Our target is a protein-tyrosine-phosphatase from Neisseriaceae.

Here is its sequence: MYQNILIVCVGNICRSPTAEQLLRKRLPKLNIYSAGLYVPAPRDADFQAIKTALKHGVIIAGHVARQLTKDMCREADLILVMEPSQIDSVAEIAPSSRSKTMLFAQWNAKKSIPDPYMQSEEFFELVYQHLEEAAELWSNKLSNQTAG

And here is the starting nanobody, numbered sequentially along the chain: EVQLVESGGGLVQPGGSLRLSCAASGRTSSINFQAWYRQAPGKGRELVAGILKDGTLWYADSVKGRFTISRDNAKNTLYLQMNSLRPEDTAVYYCVAVAREIGPTPIHSGYTVAYWGQGTLVTVSS

Predicted starting complex, target first:
């Protein structure tokens, strides 16, 4: 039974903080977290990511990016990444975690969710829609495990 | 833990003004984002205005130019100045603070939680 879900992108400023809030809203009984594959220093979520989420009533403001560690991977029951290559990146940090690492868009044709960093407002909106769709599909899958 | 208490709601005529206050207490140094939401009768909650800890402001289009969010850090108080009020502004207004929480293990450390007040009613009616 999954309890600790860890969502991962590269910088933990655009995709994974948004995905964290979208999934947490849908699965309030589970522990949903996020981290980044490369976070050289703590920082706030990206400003355009904050603005895009706010338009949809989602608060990621106040988020502080954090570096993914082996211990975080060990504690997670499920690790969700944005792109297929990131499965390998997680395994480089925590080799035993490969078997519990899946795509955030796993149930949406295993799409990559592209990095909107420094892209247009319209591209952030497109990425937000992909994140929301993926979160909905995961919530359906994970709710069935807790339907007892 | 953060506690929020709203005040300043009431009945006002169209075109009037109100100033809402939200006093924060507890672990206020962990607050990274503060906001006002509102919920009109029979409708969902909507974000009205927000302020980041660095002072960056954000407003919903429906209130831009009429409402002003501000903060007094010495008093740990968030404000919403509402001018040129309209009947469609009638709602329960909620104060929200997003704070970092410290957990006991690596995966739990540094996550964020939203705290909500109980709300204050604003009625705009003749």
């Amino acid at each position: 039974m999954y309890q600790n879900i860890l969502i991962v992108c590269v910088g933990n400023i655009c995709r994974s903080p948004t995905a964290e809030q979208l999934l947490r809203k849908r699965l309030p009984k589970l522990n949903i977290y996020s981290a980044g594959l490369y976070v050289p220093a703590p920082r706030d979520a990206d400003f355009q990511a904050i603005k895009t989420a706010l338009k949809h009533g989602v608060i990621i403001a106040g988020h502080v990016a954090r570096q993914l560690t082996k211990d975080m991977c060990r504690e997670a029951d499920l690790i969700l990444v944005m792109e297929p290559s990131q499965i390998d990146s997680v395994a480089e940090i925590a080799p035993s975690s490969r078997s519990k690492t899946m795509l955030f868009a796993q149930w949406n044709a295993k799409k990559s969710i592209p990095d909107p960093y420094m892209q247009s407002e319209e591209f952030f909106e497109l990425v937000y829609q992909h994140l929301e769709e993926a979160a909905e599909l995961w919530s359906n899958k994970l709710s069935n495990q807790t339907a007892g | 833990e953060v506690q929020l208490v709203e005040s300043g709601g009431g009945l006002v005529q169209p075109g009037g003004s109100l100033r809402l206050s939200c006093a924060a207490s507890g672990r206020t140094s962990s607050i990274n984002f503060q906001a006002w939401y509102r919920q009109a009768p029979g409708k969902g909650r909507e974000l009205v205005a927000g302020i980041l800890k660095d002072g960056t402001l954000w407003y919903a289009d429906s209130v831009k130019g009429r409402f002003t969010i501000s903060r007094d850090n010495a008093k740990n108080t968030l404000y919403l100045q509402m001018n040129s009020l309209r009947p469609e502004d009638t709602a329960v207004y909620y104060c929200v603070a997003v704070a970092r929480e410290i957990g006991p293990t690596p995966i739990h450390s540094g996550y964020t939680v939203a705290y909500w007040g109980q709300g204050t009613l604003v009625t705009v009616s003749s």

Every structure and binding outcome here is computed rather than measured.

## Mutant 1: positions 111 and 112

The pair p.Tyr111Thr and p.Thr112Asn, when placed in the starting nanobody's CDR3 loop, leaves predicted binding about where it was. Threonine at 111 still rests against target Tyr33. Asparagine at 112 keeps the backbone hydrogen bond to target Arg24 and adds a bond to the backbone of target Gly62. That brings no clear benefit, so the start remains the current lead.

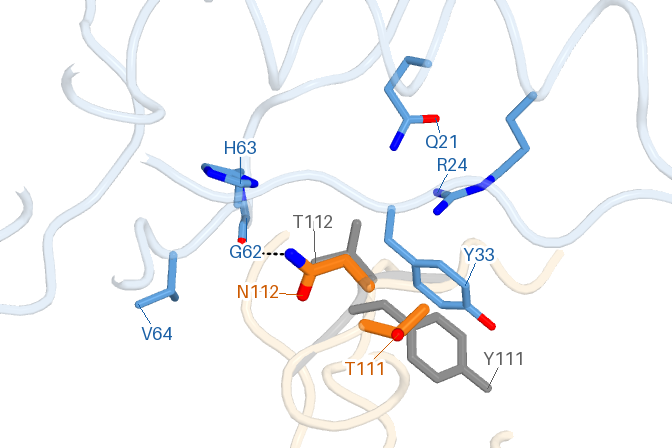
Here are p.Tyr111Thr and p.Thr112Asn near target Arg24, Tyr33 and Gly62, with old side chains gray, new ones orange and target residues blue. Only one of the repeated predictions is pictured each time, with dashes for its possible hydrogen bonds; some don't hold up in repeat predictions, and the text doesn't count them.

## Mutant 2: positions 32 and 107

Against the target, the mutant with p.Asn32Asp and p.Ile107Thr is predicted to perform worse than the current lead. Asn32, in CDR1, hydrogen-bonds to the backbone of target Gly62, while Ile107, in CDR3, nestles against target Tyr33, Glu75 and Ala76. The mutant cannot be placed reliably, and we cannot separate the two effects.

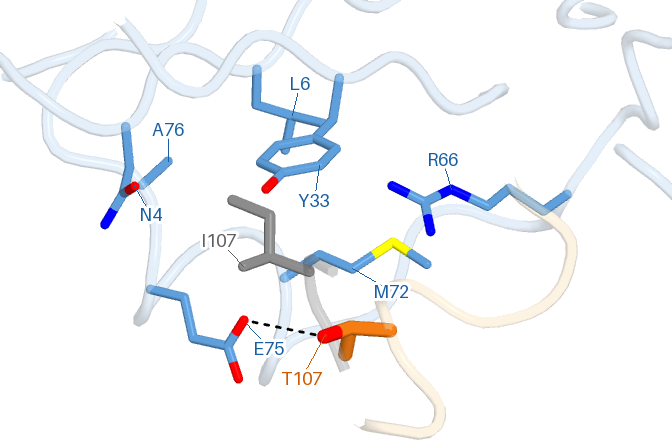
We see p.Ile107Thr among target Tyr33, Glu75 and Ala76.

## Mutant 3: positions 100 and 112

When p.Arg100Trp and p.Thr112Tyr are introduced into CDR3, the modelled complex is weaker. In the current lead, Arg100 lies against target Val64, and Thr112's backbone bonds to target Arg24. Two aromatic rings may be hard to accommodate, but without a trustworthy structure we cannot blame either.

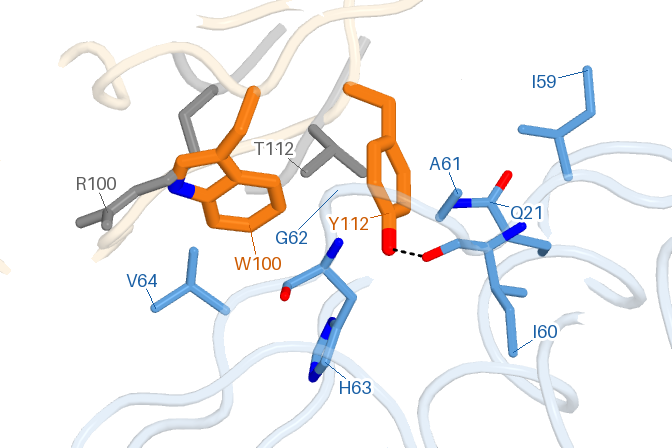
Both p.Arg100Trp and p.Thr112Tyr appear with target Gln21, Gly62 and Val64.

## Mutant 4: position 107

Our calculations indicate that p.Ile107Gly disfavors complex formation. Besides its side-chain packing, Ile107 makes backbone hydrogen bonds to target Arg66 and Glu75. With glycine, no dependable arrangement emerges, plausibly because the packing disappears and the loop loosens.

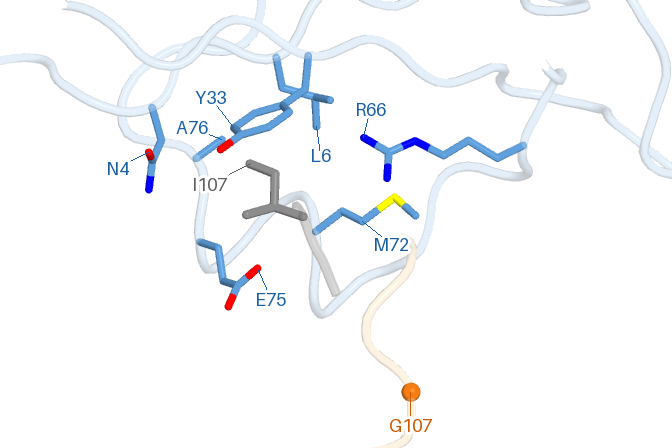
The p.Ile107Gly mutant is laid onto the current lead's pose, beside target Tyr33, Arg66 and Glu75.

## Mutant 5: position 56

What p.Thr56Trp does, basically, is boost predicted binding. This CDR2 threonine only grazes Phe47, on a target helix, whereas tryptophan packs against it, probably because its broad ring reaches farther and buries more nonpolar surface. Binder Pro106 also gains contact with target Glu75. We carry Trp56 forward.

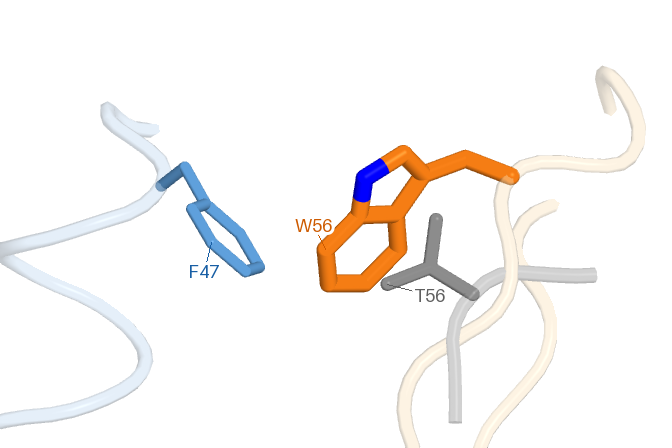
Here p.Thr56Trp is shown with target Phe47.

## Mutant 6: position 112

Given p.Thr112Tyr alone, the mutant is expected to fall far short of the current lead in binding. Threonine offers a backbone bond to target Arg24; tyrosine yields no reliable complex. Since asparagine is tolerated in mutant 1, bulk is a likely problem.

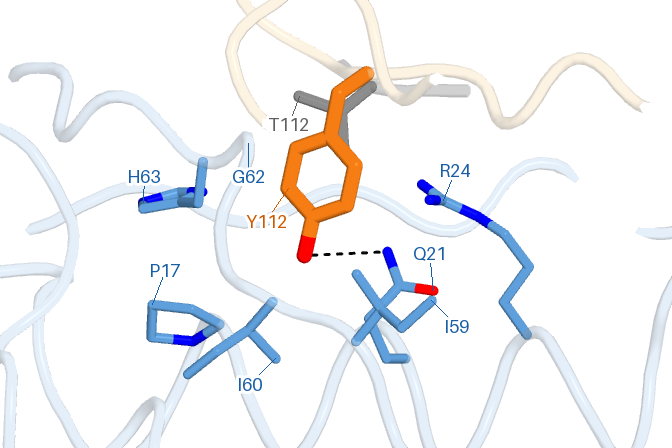
We see p.Thr112Tyr near target Gln21, Arg24 and His63.

## Mutant 7: position 100

Placed in the current lead, p.Arg100Lys shifts predicted binding unfavorably. Arginine here both leans on target Val64 and hydrogen-bonds to its backbone, while lysine leaves the docking uncertain. Both are positive, so arginine's reach and flat guanidinium group may matter beyond charge.

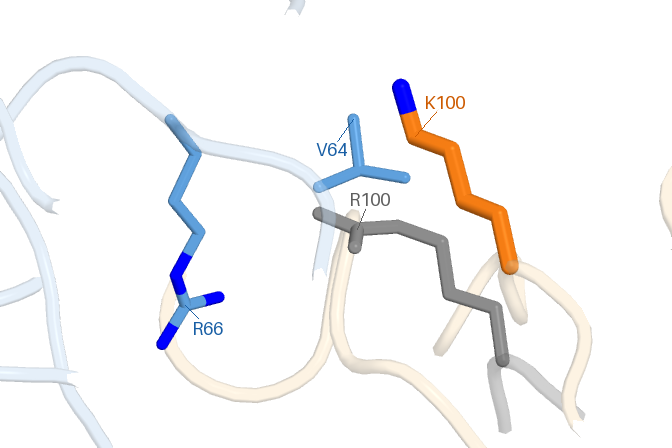
This is p.Arg100Lys beside target Val64 and Arg66.

## Mutant 8: position 32

Against the target, the p.Asn32Leu mutant performs far worse than the current lead in our predictions. Asparagine sits against Gly62 in a target loop, and leucine gives no convincing placement. Their sizes are similar, which suggests that this stretch of target backbone prefers a polar neighbor.

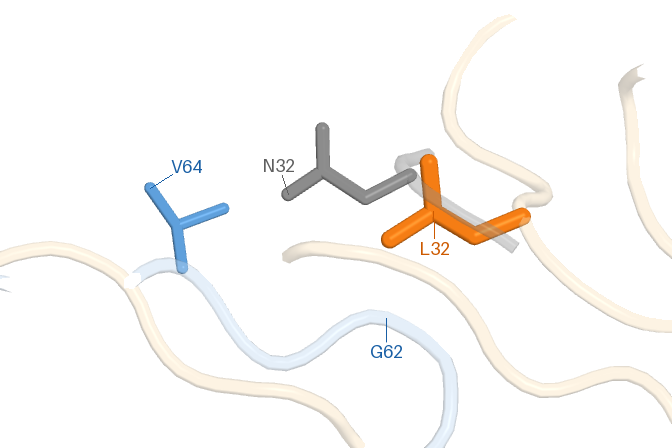
Target Gly62 and Val64 are drawn around p.Asn32Leu.

## Mutant 9: position 106

When p.Pro106Lys is introduced, the computed complex is much weaker. This CDR3 proline touches target Asp71 and Glu75, and its backbone bonds to target Arg66. Despite those acidic neighbors, lysine finds no well-defined fit. Perhaps proline's rigid ring holds the loop in shape.

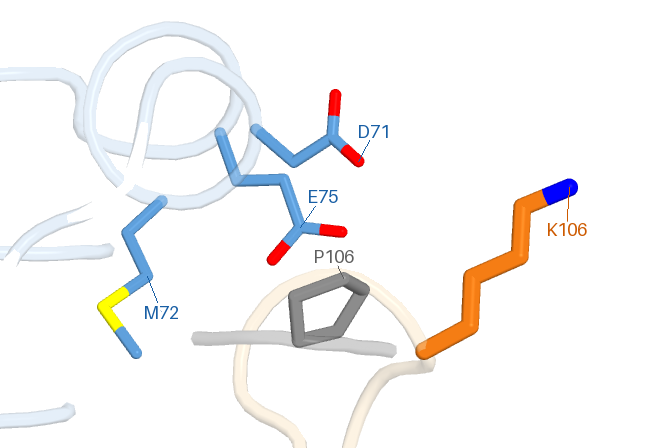
The p.Pro106Lys mutant is overlaid on the current lead's pose, near target Asp71, Met72 and Glu75.

## Mutant 10: position 107

Our calculations indicate that p.Ile107Val strongly disfavors complex formation. Valine is just one carbon smaller, yet isoleucine's fit against target Tyr33, Glu75 and Ala76 gives way to an unreliable model. Together with the glycine and threonine mutants, this suggests a site that needs filling completely.

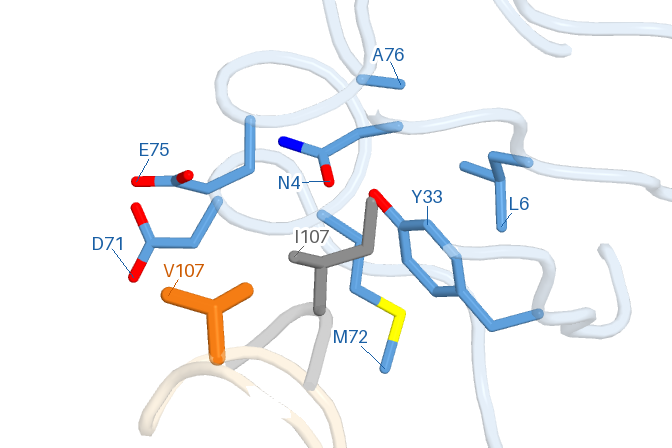
Here p.Ile107Val sits among target Leu6, Tyr33, Glu75 and Ala76.

## Mutant 11: position 106

What p.Pro106Tyr does is sharply reduce predicted binding. Proline rests on the target helix at Asp71 and Glu75; tyrosine's contacts cannot be assigned with confidence. Two quite different replacements now fare badly, again pointing toward loop geometry.

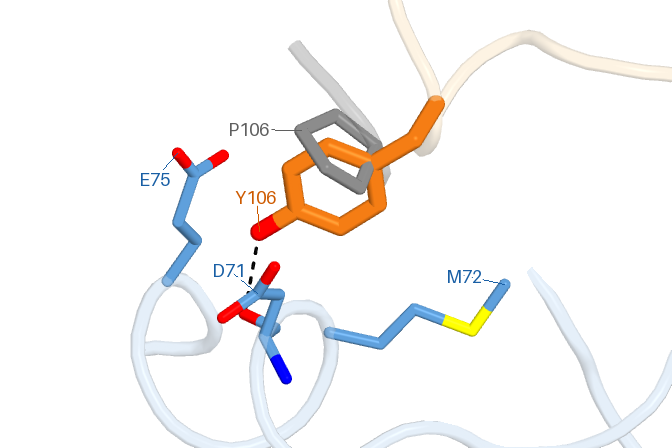
We see p.Pro106Tyr with target Asp71, Met72 and Glu75.

## Mutant 12: position 32

Given p.Asn32Arg, the mutant is expected to surpass the current lead in binding. Where asparagine simply touches target Gly62, arginine also bonds to that residue's backbone, lies along target Val64 and forms a salt bridge with target Asp44. A long chain with a positive tip seems to suit this loop, even though binder Pro106 loses contact with target Glu75. We keep Arg32 alongside Trp56.

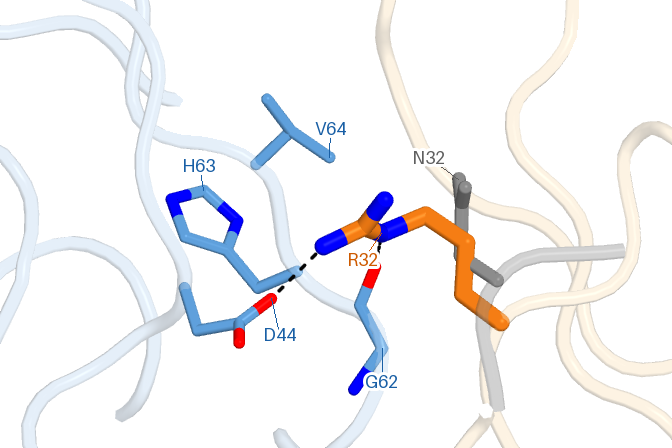
This is p.Asn32Arg with target Asp44, Gly62 and Val64.

## Mutant 13: position 52

Placed in the current lead, p.Leu52Tyr shifts computed binding unfavorably. This CDR2 leucine fits against target Phe47 and Ala61, whereas tyrosine merely brushes target Ile50 and Ala61. Binder Tyr111 gains contact with target Arg24, apparently without making up for the ring's poorer fit.

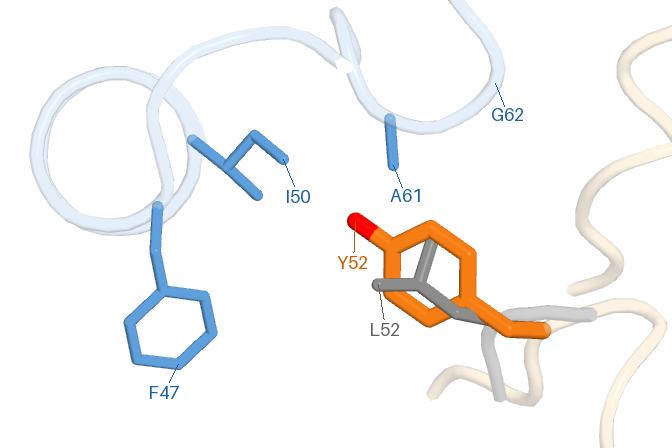
Target Phe47, Ile50 and Ala61 are drawn around p.Leu52Tyr.

## Mutant 14: position 105

Against the target, the p.Thr105Arg mutant is predicted to perform worse than the current lead. This CDR3 threonine hydrogen-bonds to target Glu75. Arginine only rests against that glutamate, with no salt bridge, so a well-placed hydroxyl seems worth more here than an opposite charge.

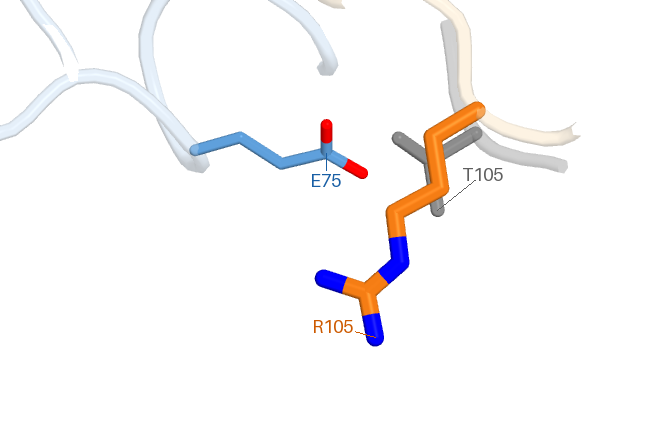
Here p.Thr105Arg appears beside target Glu75.

## Mutant 15: position 109

When p.Ser109Tyr is introduced into CDR3, the modelled complex is weaker. Serine's backbone bond to target Arg66 gives way to glancing contact with target Tyr33 and Arg66. Binder Phe33 gains target Leu54, but binder Arg32 loses its bond to target Gly62 and its contact with Val64, and binder Thr105 loses its bond to target Glu75. The larger ring may be nudging the whole interface.

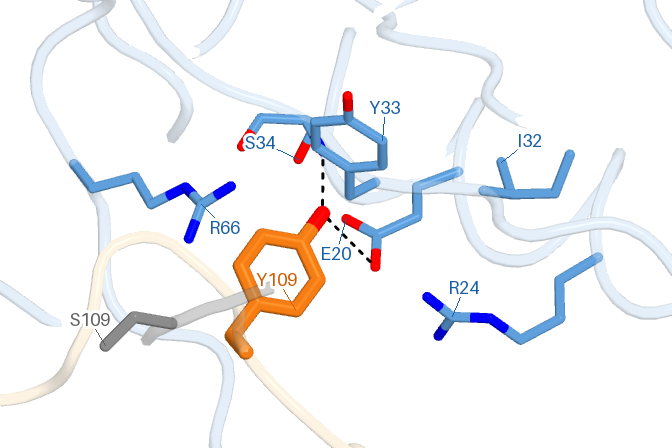
We see p.Ser109Tyr near target Arg24, Tyr33 and Arg66.

## Mutant 16: positions 32 and 100

Our calculations indicate that p.Arg32Ile with p.Arg100Leu strongly disfavors complex formation. Both arginines touch target Val64, and Arg32 pairs with target Asp44. The mutant has no credible bound arrangement. Losing polar contacts is a reasonable explanation, though neither change is isolated.

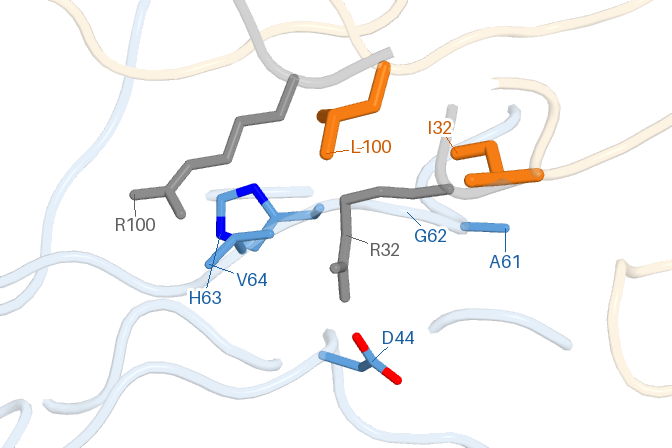
Both p.Arg32Ile and p.Arg100Leu appear with target Asp44, Gly62 and Val64.

## Mutant 17: positions 57 and 108

What p.Leu57Ile and p.His108Gln do together is greatly boost predicted binding. Position 57, in CDR2, makes no consistent target contact before or after. In CDR3, glutamine keeps histidine's packing against target Tyr33 but loses the hydrogen bond.

In the binder's framework, Tyr37 gains a bond to the backbone of target Gly57, and Leu47 moves from target Leu54 to Gly57 and Ile59. Binder Pro106 and Ser109 lose their backbone bonds to target Arg66. These contacts do not readily explain so large a gain, and we keep both changes without crediting either alone.

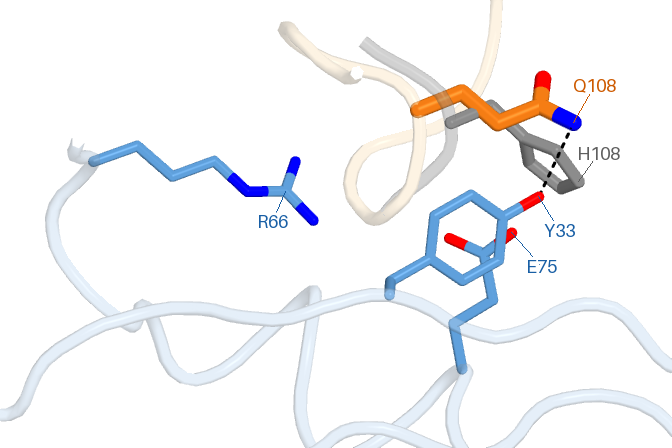
This is p.His108Gln with target Tyr33, Arg66 and Glu75.

## What the target wants

The best design overall carries p.Asn32Arg, p.Thr56Trp, p.Leu57Ile and p.His108Gln. Its interface is confidently modelled, and its predicted binding is far better than the start's.

Here is its sequence: EVQLVESGGGLVQPGGSLRLSCAASGRTSSIRFQAWYRQAPGKGRELVAGILKDGWIWYADSVKGRFTISRDNAKNTLYLQMNSLRPEDTAVYYCVAVAREIGPTPIQSGYTVAYWGQGTLVTVSS

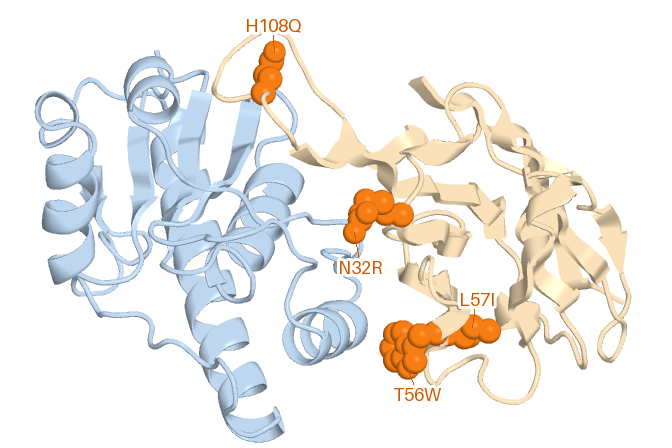
The whole final complex shows the target in pale blue, the binder in pale orange and side chains that differ from the start as orange spheres.

So, the predictions favor a long, positive arginine at binder position 32, reaching target Asp44, and a broad aromatic tryptophan at 56, covering target Phe47, Lys51 and Leu54. Binder Phe33, Tyr37, Leu47, Leu52 and Trp58 cover the nonpolar patch around target Leu54, Ile59 and Ala61, although only Leu52 is varied here.

In CDR3, they favor arginine at 100, a small hydrogen-bonding threonine at 105, rigid proline at 106 and the full hydrophobic bulk of isoleucine at 107. Gln108 is supported only in combination with Ile57.

They argue against nonpolar replacements at 32, exchanging the arginine at 100 or the proline at 106, putting arginine at 105, shrinking 107, and introducing bulky tyrosine at 52, 109 or 112.